Q: What is the target, and where is the site?

A: It is a MarR-family DNA-binding transcriptional regulator from Saccharopolyspora, possibly just one domain of it. The site runs mainly along one helix that mixes hydrophobic and charged side chains, and extends to nearby helices and a loop.

Q: The target sequence is: MVVKIDSPLPPEQLGPRLAEIYAVLGPLYRRATRVVENESPHTGLSVGVRTVLELLVRTGTAETVPQIARTLGLSRQFVQRMVNDALEQGFVVLKRNPAHRRSSLVELTEPGQTAIRTVQGSEHEVLGHVDGDLTDAEIATTLRVLRRMLAAVNEIDV

The starting design, a 90-residue minibinder, is: SISLETVELVKRELPEFFSDLKERIKSAKEEGNDDEEDQAKKALSILKSKSKELKEAQKAGDEKATTEVTIIIIFLGFKYDYIFPFKYPR

Co-folded model of the target and the binder:
């Protein structure tokens, strides 16, 4: 009895197949960010601010701007601007950093957590109505592929 | 080769891609941003050329050319921020 196992694609076949995934990702991401940006006057959550707040929700800890920037792969200057925006809206506060007096810890506030929870809840409800028969295994495989593409994205020269 | 579904998806996105580039040219000109204006004009010129090549390749049934041009259009979107409008400085 022979078990059929899918083989890794050679580079000349893999490239076009990954390009098909990119072709879907582009419109998906563009439309998703447009929704976030269109709602930001009401929610206070631009794409950048949301990215920072979602990290803080995920870690559950207060973090410095350099830590946030390293984790997200973003410049410190950009992260500082997003933190400043979040401060202005009351979504975060700065706390003393007992380990390093020169840096402050960015901490999510209850309003900030509520803002993220509310937006995510609305999105999860909409996403839960995606038509189709998607299985957990299909989602897991998709995530694995997307994570591999993310790791390799700087290797693609356009 | 890539699927017909993907080629048709890319074709459906072309009008908005053209519109986005034209708006970037207009905004850059109004702001006096010569570098942005030049980059957006170059991208628009390339997109016009590749859109024509895609039509001709499909009409000719040239599957290899169709794949190559479609991939170029996809990655043109990356280069000029059409596909990934949020990006961080490097």

How are its mutants judged?

A: All structures and effects are computed, with a prediction model's rating of the interface standing in for laboratory measurement. Each mutant is compared with the parent sequence, meaning the best design so far.

Q: What does Ile74Met+Phe86Leu do to the binder?

A: Predicted binding is far weaker, with no reliable pose. In the parent, Ile74 in helix 3 rests against target Tyr22 and Ala23, while Phe86 meets target Tyr29, Val47 and Phe78. Both replacements remain hydrophobic, so shape probably matters, but their effects cannot be separated.

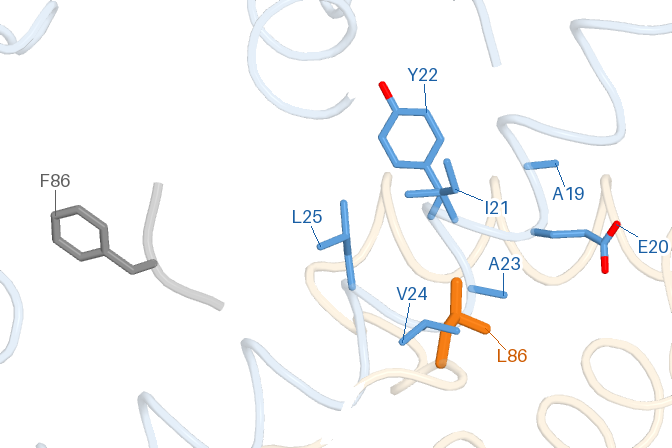
Phe86Leu, overlaid on the parent's pose, is shown with target Ala19 through Leu25, the old side chain in gray, the new in orange and the target in blue. Only one of the repeated predictions is pictured each time, with dashes for its possible hydrogen bonds; a bond that most other predictions lack is treated as absent in the text.

Q: What about Glu16Asp+Pro85Leu?

A: It comes out ahead in the prediction and becomes the parent sequence. In helix 1, Asp16 keeps the salt bridges to target Arg30 and Arg34. In helix 3, Leu85 retains proline's contact with target Tyr29 and adds Thr33. Binder Phe17 and Asp20 now engage target Arg30, and binder Pro89 reaches target Phe78, though Ile71 leaves target Pro16. Broader coverage may explain the gain, but neither substitution can be credited alone.

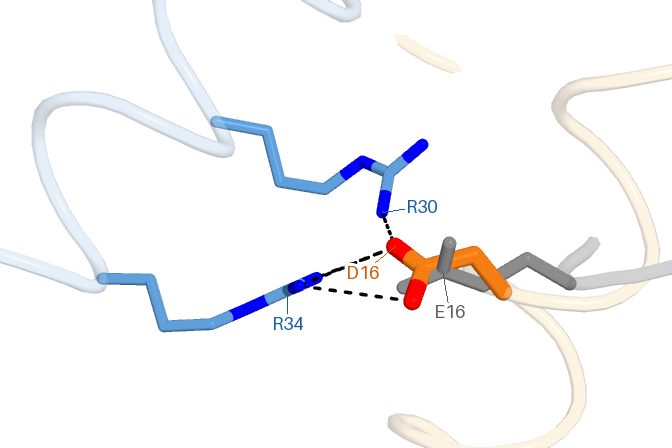
Glu16Asp is shown with target Arg30 and Arg34.

Q: And Glu13Asp+Tyr82Phe?

A: This pair is predicted to impair binding. Asp13 in helix 1 keeps glutamate's contacts with target Pro27 and Arg31 and adds a salt bridge to Arg30, while binder Asp16 gains one to Arg31. However, Phe82 in helix 3 loses tyrosine's contact with target Leu74, and binder Leu9 leaves target Val24. The lost packing may outweigh the extra charge pairs, though either substitution could be responsible.

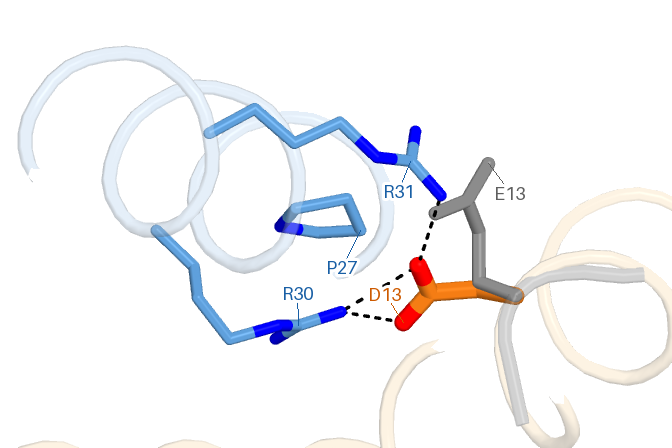
Glu13Asp appears beside target Pro27, Arg30 and Arg31.

Q: How does Phe17Tyr fare?

A: Predicted binding is essentially unchanged, so the parent stays. Either ring lies against target Arg30 from helix 1, and the added hydroxyl finds no new partner.

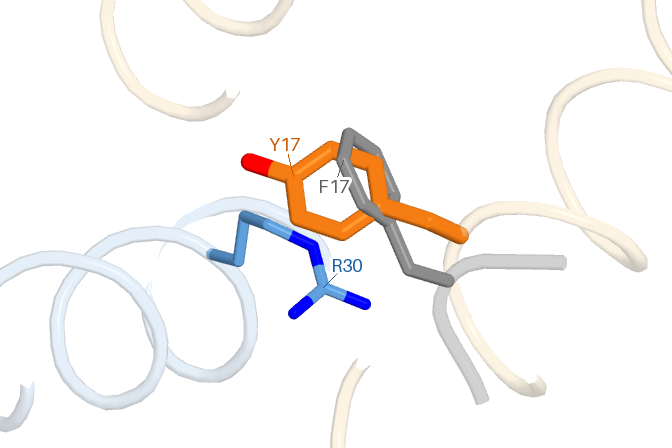
Phe17Tyr is drawn with target Arg30.

Q: What happens with Phe78Gln in the binder?

A: It is predicted to destabilize the complex severely, leaving no dependable pose. This helix 3 ring covers target Tyr22, Leu25 and Gly26. Glycine's lack of a side chain leaves room for a broad, flat group, and flexible, polar glutamine is probably a poor replacement on that hydrophobic surface.

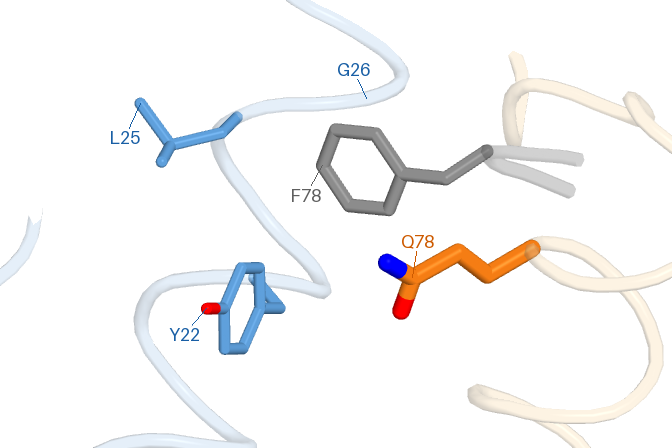
Phe78Gln is shown near target Tyr22, Leu25 and Gly26.

Q: What is the effect of Thr6Tyr?

A: The mutant falls far behind in the prediction and cannot be placed with confidence. Thr6 in helix 1 sits against target Glu20 and hydrogen-bonds to it. Tyrosine also carries a hydroxyl, but at the end of a large ring that probably does not fit this close approach.

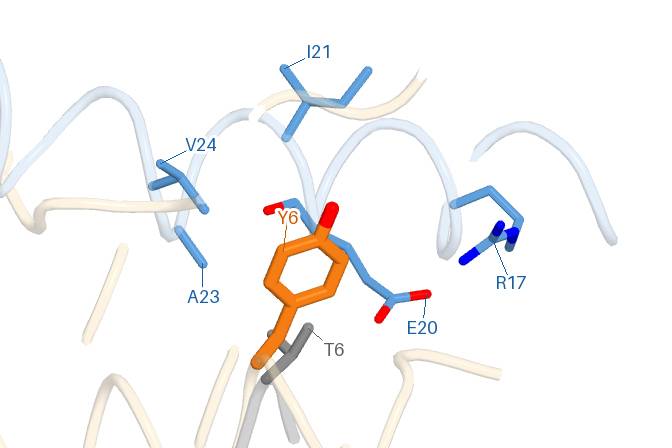
Thr6Tyr, overlaid on the parent's pose, appears with target Arg17, Glu20, Ile21, Ala23 and Val24.

Q: What about Ile74Leu?

A: Predicted binding is much weaker, and the pose is uncertain. Leucine matches isoleucine's size but branches one carbon farther from the backbone. The fit of helix 3 against target Tyr22 and Ala23 may depend on isoleucine's shape, which would also be consistent with the earlier mutant containing Met74.

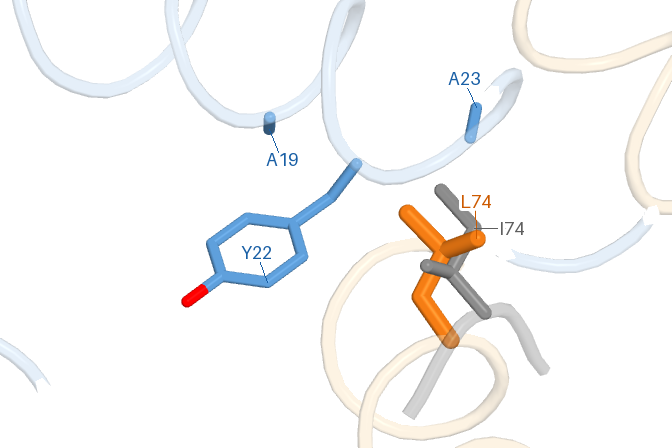
Ile74Leu is drawn with target Ala19, Tyr22 and Ala23.

Q: And Ile71Leu?

A: It is inferior by the score. Ile71 in helix 3 contacts target Ala19, which leucine only grazes. Binder Phe75 picks up that alanine, but Asp16 and Phe17 lose target Arg30, and binder Phe78 loses target Leu25. The local change in shape seems to shift the wider interface.

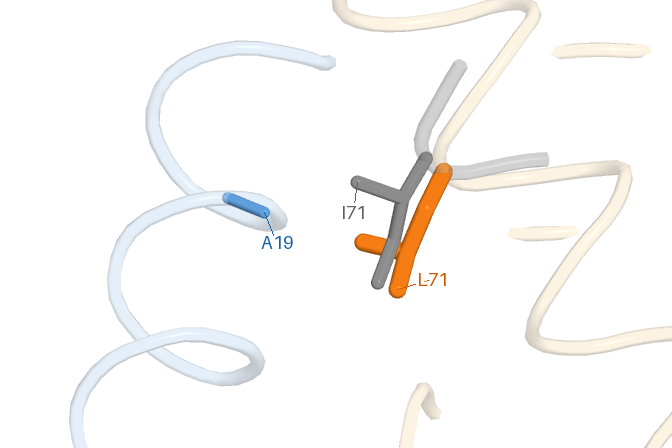
Ile71Leu appears beside target Ala19.

Q: What does Leu85Val do?

A: It is predicted to impair binding. Leucine reaches from helix 3 to target Tyr29 and Thr33, whereas valine makes no lasting contact. It is probably too short, and its branching near the backbone also suits a helix less well.

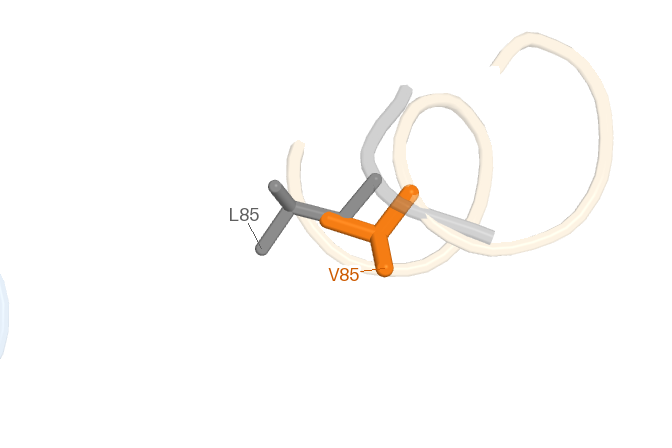
Leu85Val is shown with the old binder overlaid on the new pose and no target residue near enough to draw.

Q: How does Asp81Gln compare?

A: Predicted binding is stronger, and this mutant becomes the parent sequence. Asp81 in helix 3 touches target Arg30 without forming a salt bridge. Glutamine keeps that contact, adds target Tyr29 and hydrogen-bonds to Thr33. Binder Asp20 also settles against target Arg34, although Leu9 leaves target Val24. Reach and hydrogen bonding appear more useful here than negative charge.

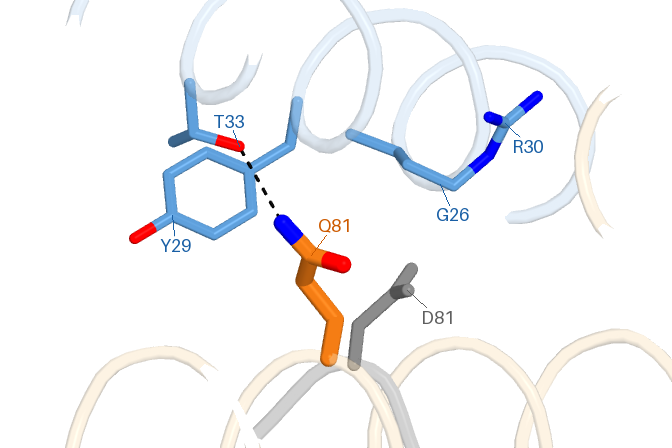
Asp81Gln is drawn with target Gly26, Tyr29, Arg30 and Thr33.

Q: What about Ile2Met?

A: The prediction is about level, and the substitution is not kept. In the binder's N-terminal loop, isoleucine contacts target Glu20, and methionine adds Ala19. That small extension by a flexible chain apparently brings little.

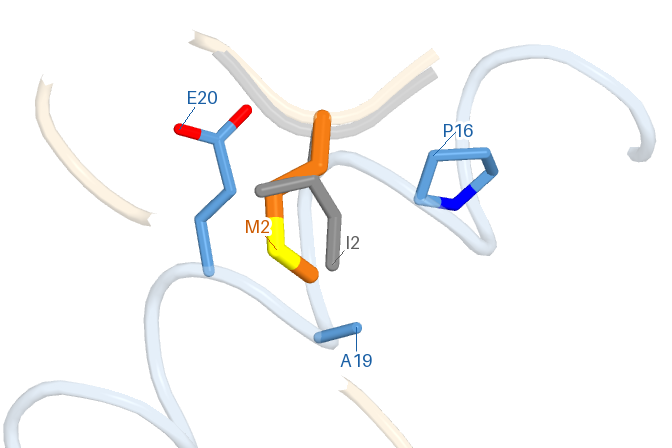
Ile2Met is shown with target Pro16, Ala19 and Glu20.

Q: And Ile2Tyr?

A: It is predicted to stabilize the complex and joins the parent sequence. Where isoleucine meets only target Glu20, tyrosine spans Pro16, Ala19 and Glu20, and binder Leu9 regains target Val24. Aromatic rings often stack well on proline, so a broad, rigid surface may supply what methionine does not.

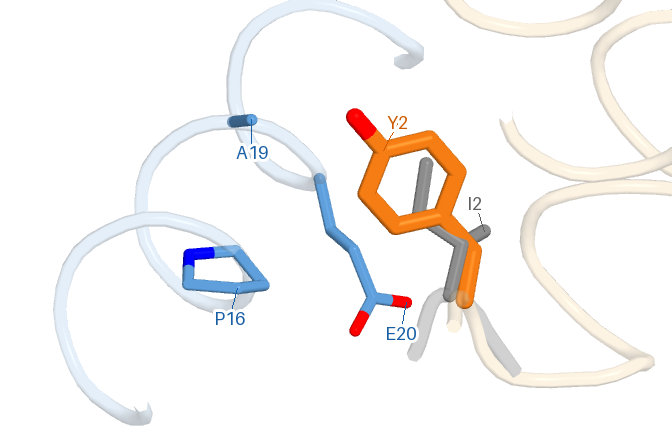
Ile2Tyr appears with target Pro16, Ala19 and Glu20.

Q: What happens with Asp16Gln?

A: It is far inferior by the score. Asp16 in helix 1 now forms salt bridges with target Arg30, Arg31 and Arg34, while neutral glutamine merely brushes Arg34. Binder Asp20 also loses its bridge to Arg30, and Tyr2 leaves target Pro16. Since both glutamate and aspartate pair with this arginine cluster, negative charge is the likely requirement.

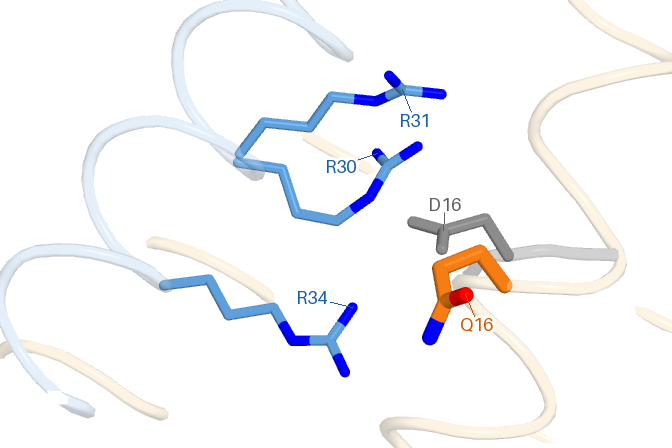
Asp16Gln is drawn with target Arg30, Arg31 and Arg34.

Q: What is the effect of Glu13Tyr?

A: Predicted binding is much weaker. Tyrosine keeps the helix 1 contact with target Pro27 but gives up salt bridges to Arg30 and Arg31. Binder Gln81 loses its hydrogen bond to target Thr33 and Asp20 its packing against Arg34, although Ile71 gains target Ala19. A ring apparently cannot replace the acid beside these arginines.

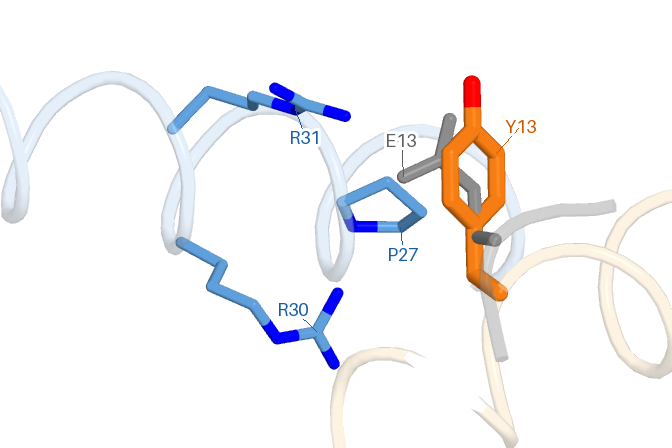
Glu13Tyr is shown with target Pro27, Arg30 and Arg31.

Q: How does Leu9Ala fare?

A: It is predicted to impair binding greatly. Leucine extends from helix 1 to target Val24, while alanine has no consistent partner. Binder Ser3 also loses its backbone hydrogen bond to target Glu20. The Val24 contact comes and goes among leucine-bearing designs, so leucine's bulk may also help position the binder's N-terminal end.

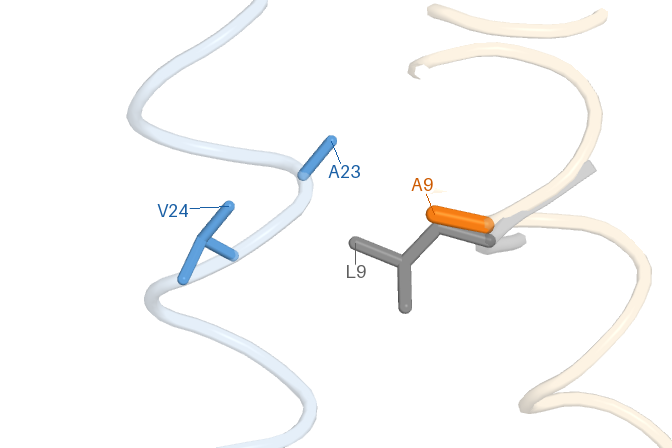
Leu9Ala appears near target Ala23 and Val24.

Q: What about Thr6His?

A: It comes out far behind in the prediction, without a trustworthy pose. Histidine can donate a hydrogen bond, as threonine does to target Glu20, but like tyrosine it brings a ring. Together, the two mutants suggest that this helix 1 position has room only for something small.

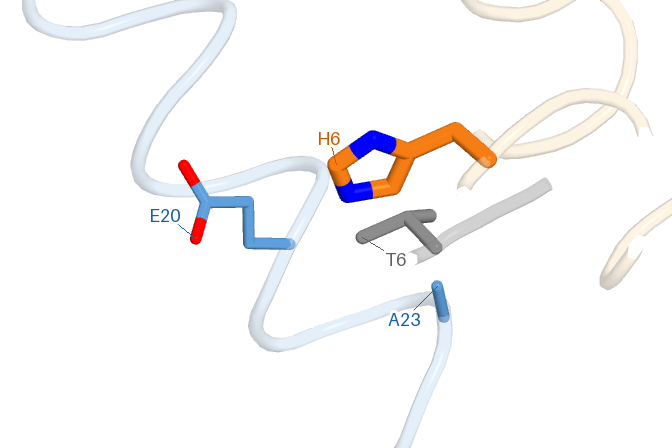
Thr6His is drawn with target Glu20 and Ala23.

Q: And Pro89Arg?

A: It is predicted to destabilize the complex greatly, and no convincing pose emerges. Pro89 in the binder's C-terminal loop nestles against target Phe78, Arg81 and Met82. Arginine probably loosens the loop, fits the hydrophobic surface poorly and brings a like charge near target Arg81.

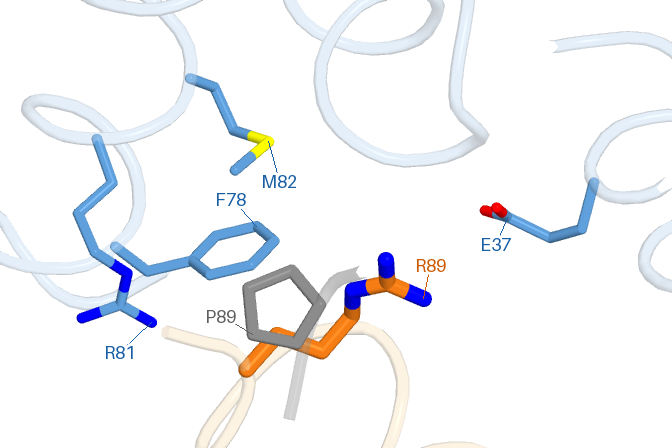
Pro89Arg is shown with target Glu37, Phe78, Arg81 and Met82.

Q: Which design is best overall?

A: The one carrying Ile2Tyr+Glu16Asp+Asp81Gln+Pro85Leu. Its predicted binding is far stronger than the starting design's, and its interface is modelled with confidence.

Its sequence is: SYSLETVELVKRELPDFFSDLKERIKSAKEEGNDDEEDQAKKALSILKSKSKELKEAQKAGDEKATTEVTIIIIFLGFKYQYIFLFKYPR

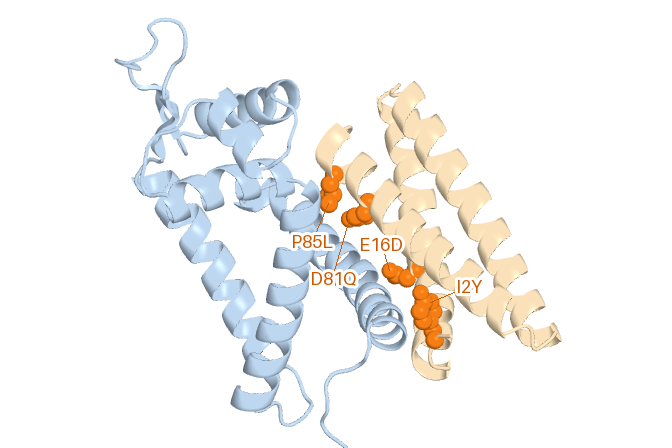
The whole final complex shows the target in pale blue and the binder in pale orange, with side chains that differ from the start as orange spheres.

Q: What does this target want from a binder?

A: The predictions favor an acidic face on binder helix 1, with Glu13, Asp16 and Asp20 meeting target Arg30, Arg31 and Arg34, and either phenylalanine or tyrosine at position 17. Around target Pro16 to Val24, they favor a broad ring at binder position 2, small hydrogen-bonding residues such as Ser3 and Thr6 facing Glu20, and leucine's bulk at position 9.

From binder helix 3, they favor closely fitted hydrophobic side chains: isoleucine at 71 and 74, Phe78 over target Tyr22, Leu25 and Gly26, and Leu85 against target Tyr29 and Thr33. Binder Gln81 supplies a hydrogen bond to that threonine, while Phe86 and Pro89 cover the patch around target Phe78.

In the binder, the predictions argue against removing the charge at 13 or 16, putting rings at 6, shortening 9 or 85, and placing glutamine at 78 or arginine at 89. Even exchanging isoleucine for leucine is predicted to weaken binding at both 71 and 74.